# Side-chain recognition between a minibinder and a GatB domain protein

The target is the transamidase GatB domain protein from Halanaerobium.

Target sequence: MSELKKQLMEDMKKAMKEKDKERLAVIRMTRSEIKNKEIETGEELDDQQVTAVIAKQVKQIKDSLPDFEKSGKEEVMRKLEQEIEILQEYLPEQMSEAEVEELIDQVIEETGAENMSDMGQVMGKIMPKIKGRADGSMVSSKVKEKLSS

Starting minibinder: HISPTFLRVMQRELRRGIVDPGADYLTEAEADEIKQRIKKMTPDELIAAIKREIEVQGGKSKFLNDLLEILEAAVQ

Here is the predicted structure of the unmutated complex.
Amino acid sequence: MSELKKQLMEDMKKAMKEKDKERLAVIRMTRSEIKNKEIETGEELDDQQVTAVIAKQVKQIKDSLPDFEKSGKEEVMRKLEQEIEILQEYLPEQMSEAEVEELIDQVIEETGAENMSDMGQVMGKIMPKIKGRADGSMVSSKVKEKLSS
Amino acid sequence: HISPTFLRVMQRELRRGIVDPGADYLTEAEADEIKQRIKKMTPDELIAAIKREIEVQGGKSKFLNDLLEILEAAVQ
Repeated sequence: MSELKKQLMEDMKKAMKEKDKERLAVIRMTRSEIKNKEIETGEELDDQQVTAVIAKQVKQIKDSLPDFEKSGKEEVMRKLEQEIEILQEYLPEQMSEAEVEELIDQVIEETGAENMSDMGQVMGKIMPKIKGRADGSMVSSKVKEKLSS
Repeated sequence: HISPTFLRVMQRELRRGIVDPGADYLTEAEADEIKQRIKKMTPDELIAAIKREIEVQGGKSKFLNDLLEILEAAVQ
């Protein structure tokens, strides 16, 4: 069993005991998403896969924030931000933009990549190193910028 | 129109607004059934569901009323 799945279960029990309803709801929704993924694949998720499920939820909420922010509804914004904070407790510390740029530069140098035909090779080496710590779409965009000159 | 990402987050937040009040008595299976029902809702169905849930909660949920206003503005 995934250590993150065990931690989510223990944290759920703690939130119930402490009557922390907001945290409990976020954890229950996260456990439900994990179960749905396990049903789709027919196997239990490992820690990397659980991390990917949680990271996807965080990305979805963050991507939607501009639409909610322009409504001016502060309570909704607070709840969305709280949900992100709770979910991020289960994710590894995120890479800074500088760390991402440095990793990209290192991989380009290691592979000798010069142009877009090398994109697949570069991304194949980068993605295992950023899994869960940076937005894959942002990273691919930065790689494209560096290889398109 | 409404982006798929915005719709998914609205669905998630409505589900949260239902599940929070019922956290002590809903089983995981019941919560999952609610999620699956909401996940398939069109924006208009979602508006109707939010209105029903506001009524169930006595009309006093600022959170659900705010969600309703946001969604109604988005579908016009």

Every structure and binding effect described here, however plausible, is a computed prediction rather than a measurement.

## Binder helices 1 and 4

The first variant, R15F, ranks far higher than the starting design. In binder helix 1, R15 lies against target M29 and forms a salt bridge with target E33. Phenylalanine gives up the bridge and keeps the methionine contact, which suggests that a nonpolar neighbor suits M29 better than a charged one. This variant becomes the parent, the best design so far and the basis for further edits.

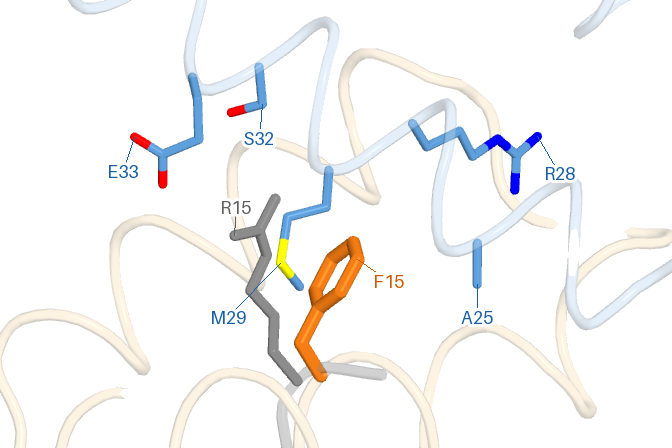
R15F near target M29 and E33, with the old side chain gray, the new one orange and target residues blue. In every panel, a dashed line is a polar contact in that particular model; the discussion ignores those that don't recur across predictions.

With I70F, predicted affinity falls sharply. I70, in binder helix 4, fits among target F68, S71, K73 and V76. The ring reaches target D67 but loses K73 and V76, so it is probably the wrong shape for this site.

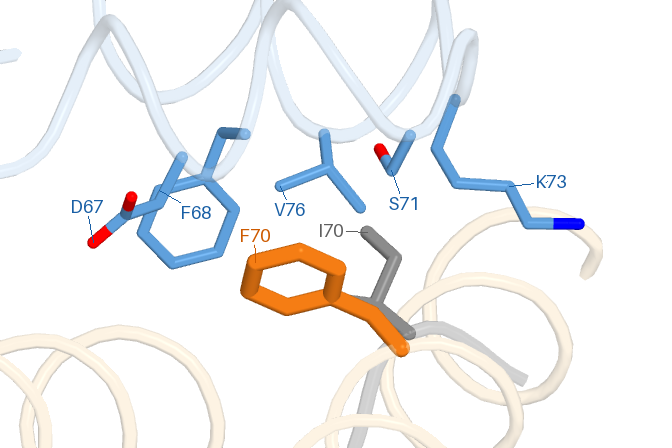
I70F among target D67, F68, S71, K73 and V76.

F15V/K62I scores about level with the parent. Valine still touches target M29, implying that binder position 15 does not need a ring. Position 62 in helix 4 has no lasting target contact with either side chain. The parent stays, as it does after every tie or loss.

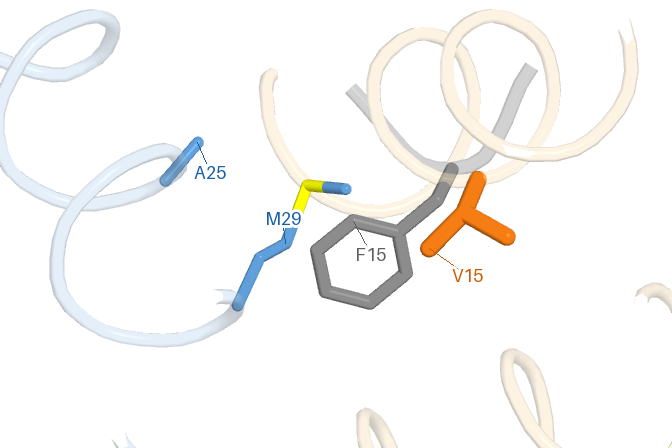
F15V beside target A25 and M29.

R16K/I70F ranks far lower than the parent. Binder R16 normally pairs with target E83 and hydrogen-bonds to the backbone of target K79, but this variant cannot be placed reliably enough to read its contacts. Since I70F is costly alone, the share due to lysine is unknown.

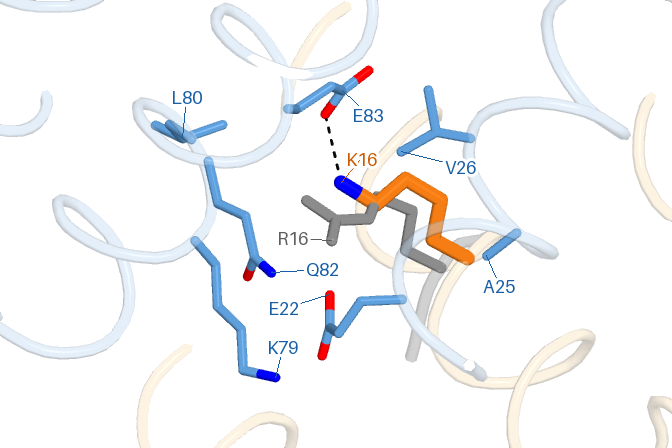
R16K with target K79, Q82 and E83.

## The loop and the start of helix 2

Predicted affinity holds steady with V19M/E28D. In the binder loop, methionine touches target A25 as valine does. In helix 2, aspartate preserves the contact with target M12 and the salt bridge to target R31, and adds a bridge to target R28, with no evident net benefit.

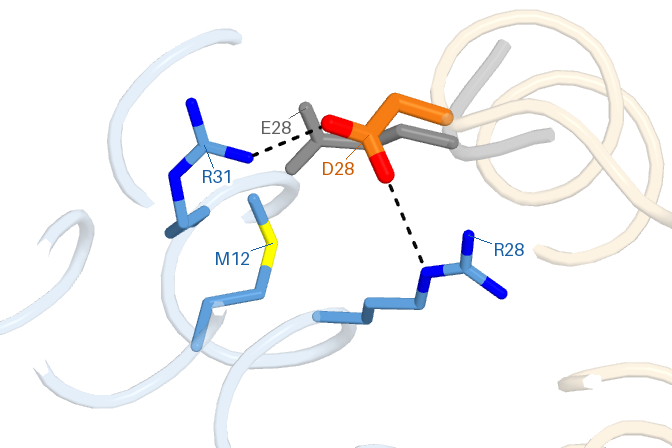
E28D near target M12, R28 and R31.

L26I also ranks alongside the parent. This loop residue hydrogen-bonds to target R28 through its backbone, which either side chain allows.

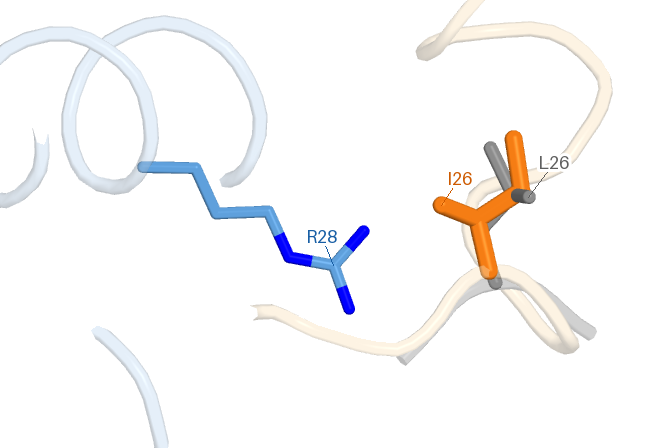
L26I beside target R28.

## The binding face of helix 1

R8Y/E13Q scores above the parent and takes its place. Binder R8 only grazes target Q60, whereas tyrosine rests against it and hydrogen-bonds to target E33. At binder position 13, glutamine keeps the contact with target L80 and replaces a like-charge encounter with target E83 by a hydrogen bond. Better packing and relief of repulsion are both plausible causes, but neither edit is tested alone.

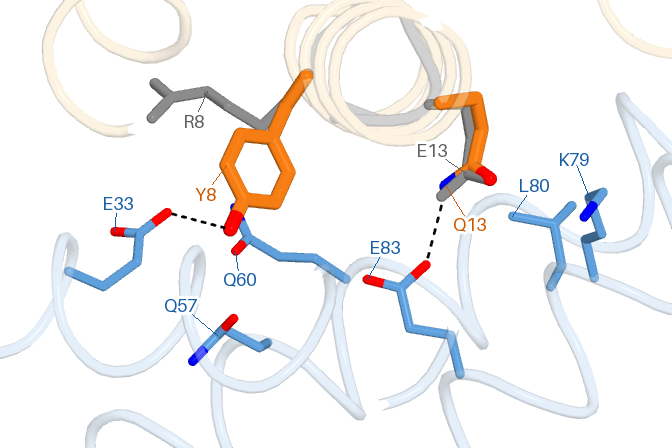
R8Y/E13Q with target E33, Q60, L80 and E83.

T5S leaves predicted affinity essentially unchanged. Threonine leans on target Q60, while serine only brushes target Q60, D63 and S64. The missing methyl group appears to contribute little.

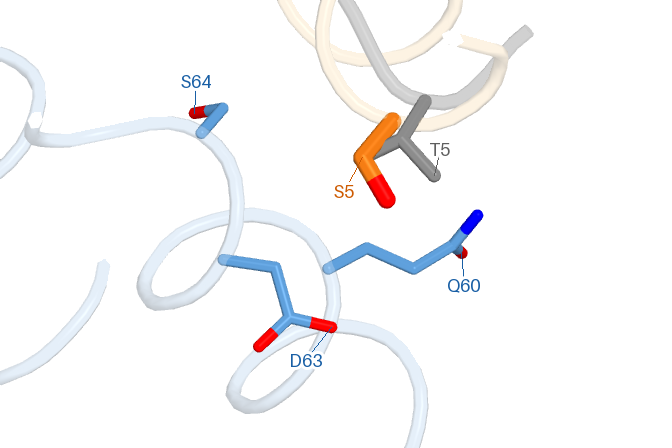
T5S near target Q60, D63 and S64.

Predicted affinity decreases with F6S. The binder's ring lies against target D67 and F68, and serine offers only a hydrogen bond to D67. Binder L67 also loses touch with target V76. One polar bond probably cannot repay the lost nonpolar packing.

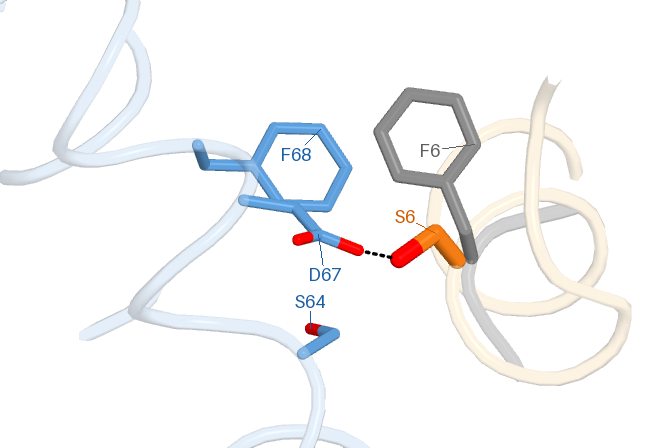
F6S beside target S64, D67 and F68.

R12W/K35L scores about the same as the parent. At binder position 12, tryptophan trades a hydrogen bond to target Q57 and a salt bridge to E83 for packing across target M29, Q57, I61 and L87. In helix 2, leucine keeps target M29 but loses S32 and E33, while binder K39 picks up a bridge to E33. Gains and losses may cancel.

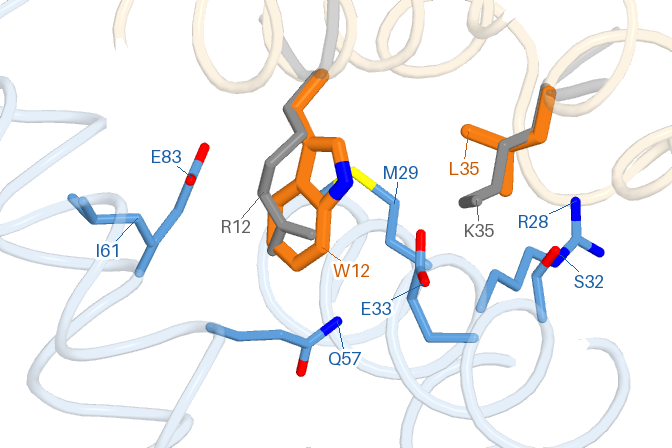
R12W/K35L with target M29, E33, Q57, I61 and E83.

R12H/R16W scores far below the parent. Both binder arginines form salt bridges with target E83, and their replacements keep only hydrogen bonds to it. W16 spreads over target E22, A25 and V26, but the bonds to target Q57, Q82 and the K79 backbone disappear, as does that from binder Y8 to target E33. Leaving E83 without either positive partner is a likely cost, though the edits are not separated.

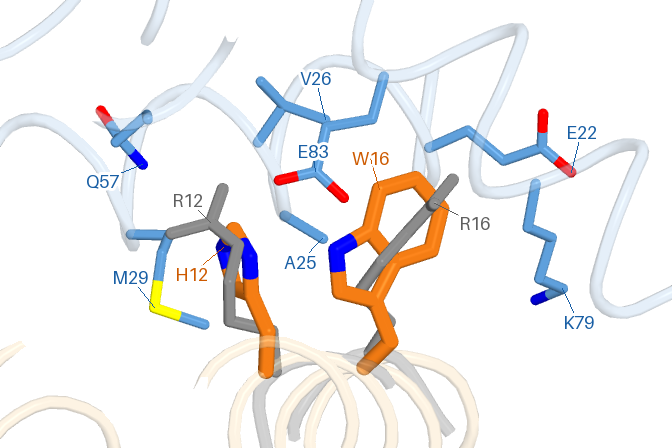
R12H/R16W among target E22, V26, M29, Q57, K79 and E83.

## Around target K79, M29 and E22

F63Y makes no clear difference to predicted affinity. Either ring on binder helix 4 covers target V76 and K79. Tyrosine loses a contact with target E75, and its hydroxyl finds no partner on the target.

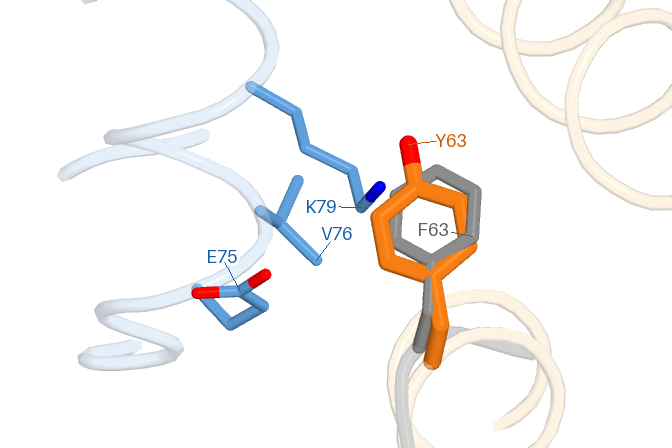
F63Y against target E75, V76 and K79.

F15L ranks even with the parent. Leucine maintains the contact with target M29, as valine does, reinforcing the inference that nonpolar character matters more here than exact shape.

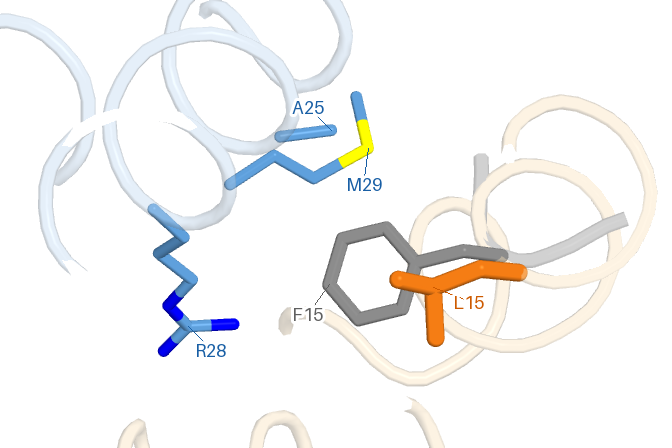
F15L near target A25, R28 and M29.

With D20L, predicted affinity stays about where it was. Leucine in the binder loop touches target K21 and E22 and removes a negative charge near E22. That repulsion may be weak, perhaps because water screens it.

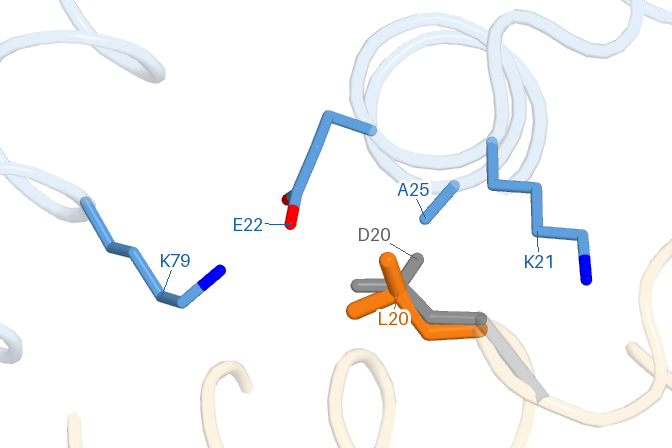
D20L beside target K21 and E22.

R16K/V19W ranks lower than the parent. Lysine retains the contact with target M29 and the bridge to E83, but loses arginine's hydrogen bonds to target Q82 and the K79 backbone. Tryptophan shifts the loop contact from target A25 to R28, and binder L26 loses its backbone bond to that arginine. Either disruption could account for the decline.

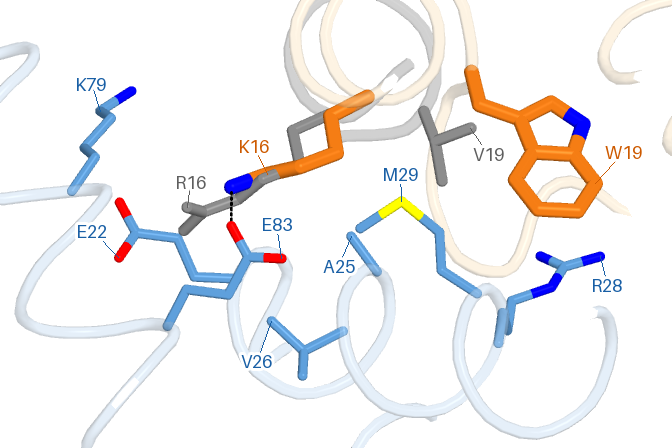
R16K/V19W with target A25, R28, M29, K79 and E83.

## Around target R31, E33 and Q60

Predicted affinity falls with E28V. The glutamate in binder helix 2 lies against target M12 and pairs with target R31, while the short, uncharged valine scarcely reaches either. Because aspartate is tolerated here, the negative charge is probably what counts.

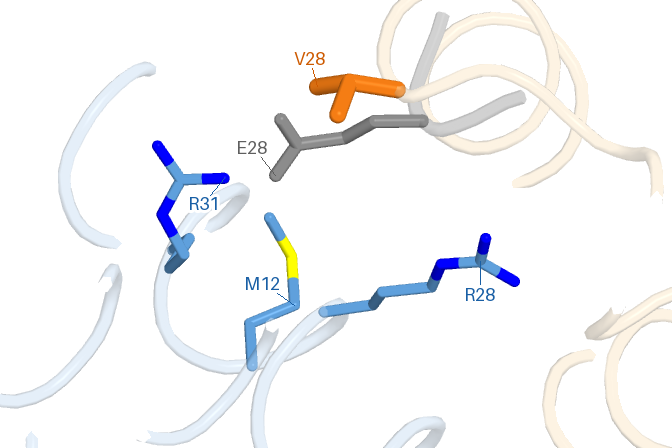
E28V near target M12, R28 and R31.

Y8H/F63E scores below the parent. Histidine stays against target Q60 and hydrogen-bonds to it, but lacks tyrosine's bond to target E33. In helix 4, glutamate gains a salt bridge to target K79 while giving up contact with target E75 and V76. The new polar bonds seem insufficient compensation, although neither edit can be blamed individually.

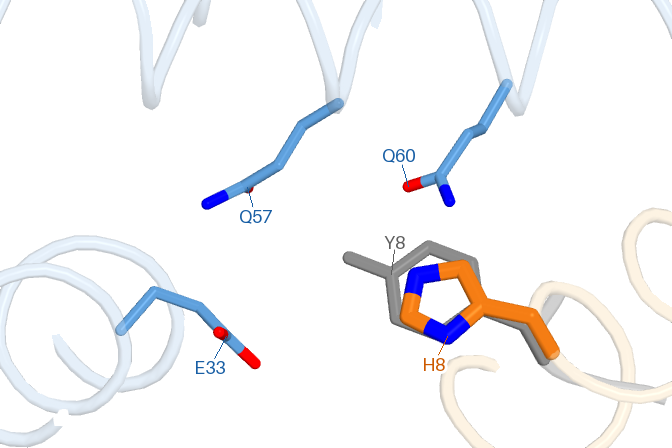
Y8H with target E33, Q57 and Q60.

Predicted affinity rises with K35Y, which becomes the parent. Like lysine, this helix 2 tyrosine lies across target M29, S32 and E33, but a hydrogen bond to E33 replaces the salt bridge. Binder F15 now also meets target R28, and binder Y25 meets target M16 and L24. The broad ring may cover this patch better and help seat the neighboring loop.

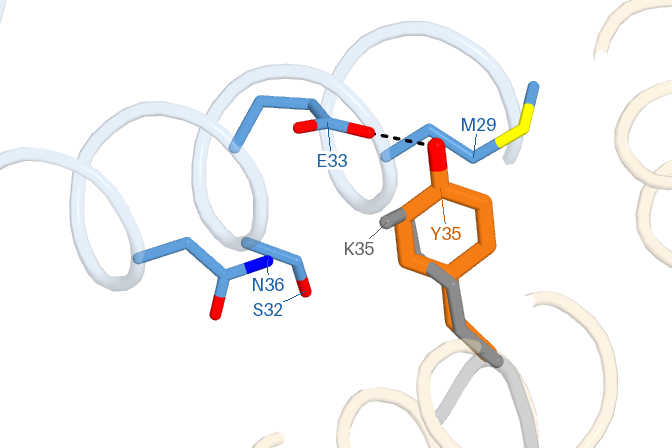
K35Y against target M29, S32, E33 and N36.

Y35F ranks about equal to this new parent. Phenylalanine keeps the packing against target M29, S32 and E33 without the hydrogen bond, which points to the ring as the source of tyrosine's advantage.

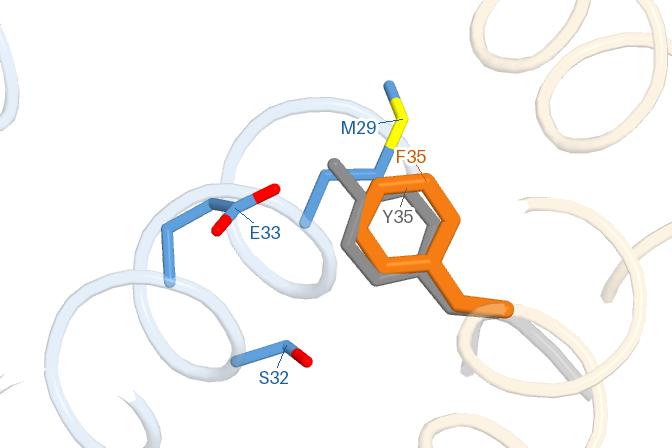
Y35F against target M29, S32 and E33.

## The whole interface

The best design carries R8Y/E13Q/R15F/K35Y. It ranks far higher than the start, and its interface is predicted with confidence.

Final minibinder: HISPTFLYVMQRQLFRGIVDPGADYLTEAEADEIYQRIKKMTPDELIAAIKREIEVQGGKSKFLNDLLEILEAAVQ

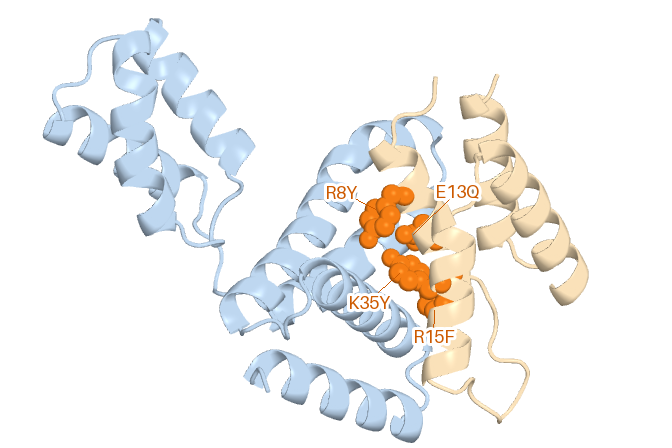
The final complex, with the target pale blue, the binder pale orange and the side chains of R8Y/E13Q/R15F/K35Y as orange spheres.

The predictions favor nonpolar cover for target M29. Phenylalanine, leucine or valine serves at binder position 15, where arginine does much worse, and an aromatic ring suits position 35, with or without a hydroxyl.

Around target E83, they favor positive charge and hydrogen-bond donors: arginine at binder positions 12 and 16, and neutral glutamine at 13, whose benefit is seen only together with tyrosine at 8. Tryptophan at 12 is tolerated alongside K35L, but every variant that replaces R16 ranks lower, always with a second edit present.

The target surface formed by F68 and V76 is best served by binder F6, I70 and an aromatic residue at 63, while target R31 calls for an acidic side chain at binder position 28. Binder positions 5, 20, 26 and 62 accept the replacements tried. The changes to avoid, as far as predicted affinity goes, are a bulky ring at 70, a small polar residue at 6, loss of the acid at 28, and removal of both arginines facing target E83.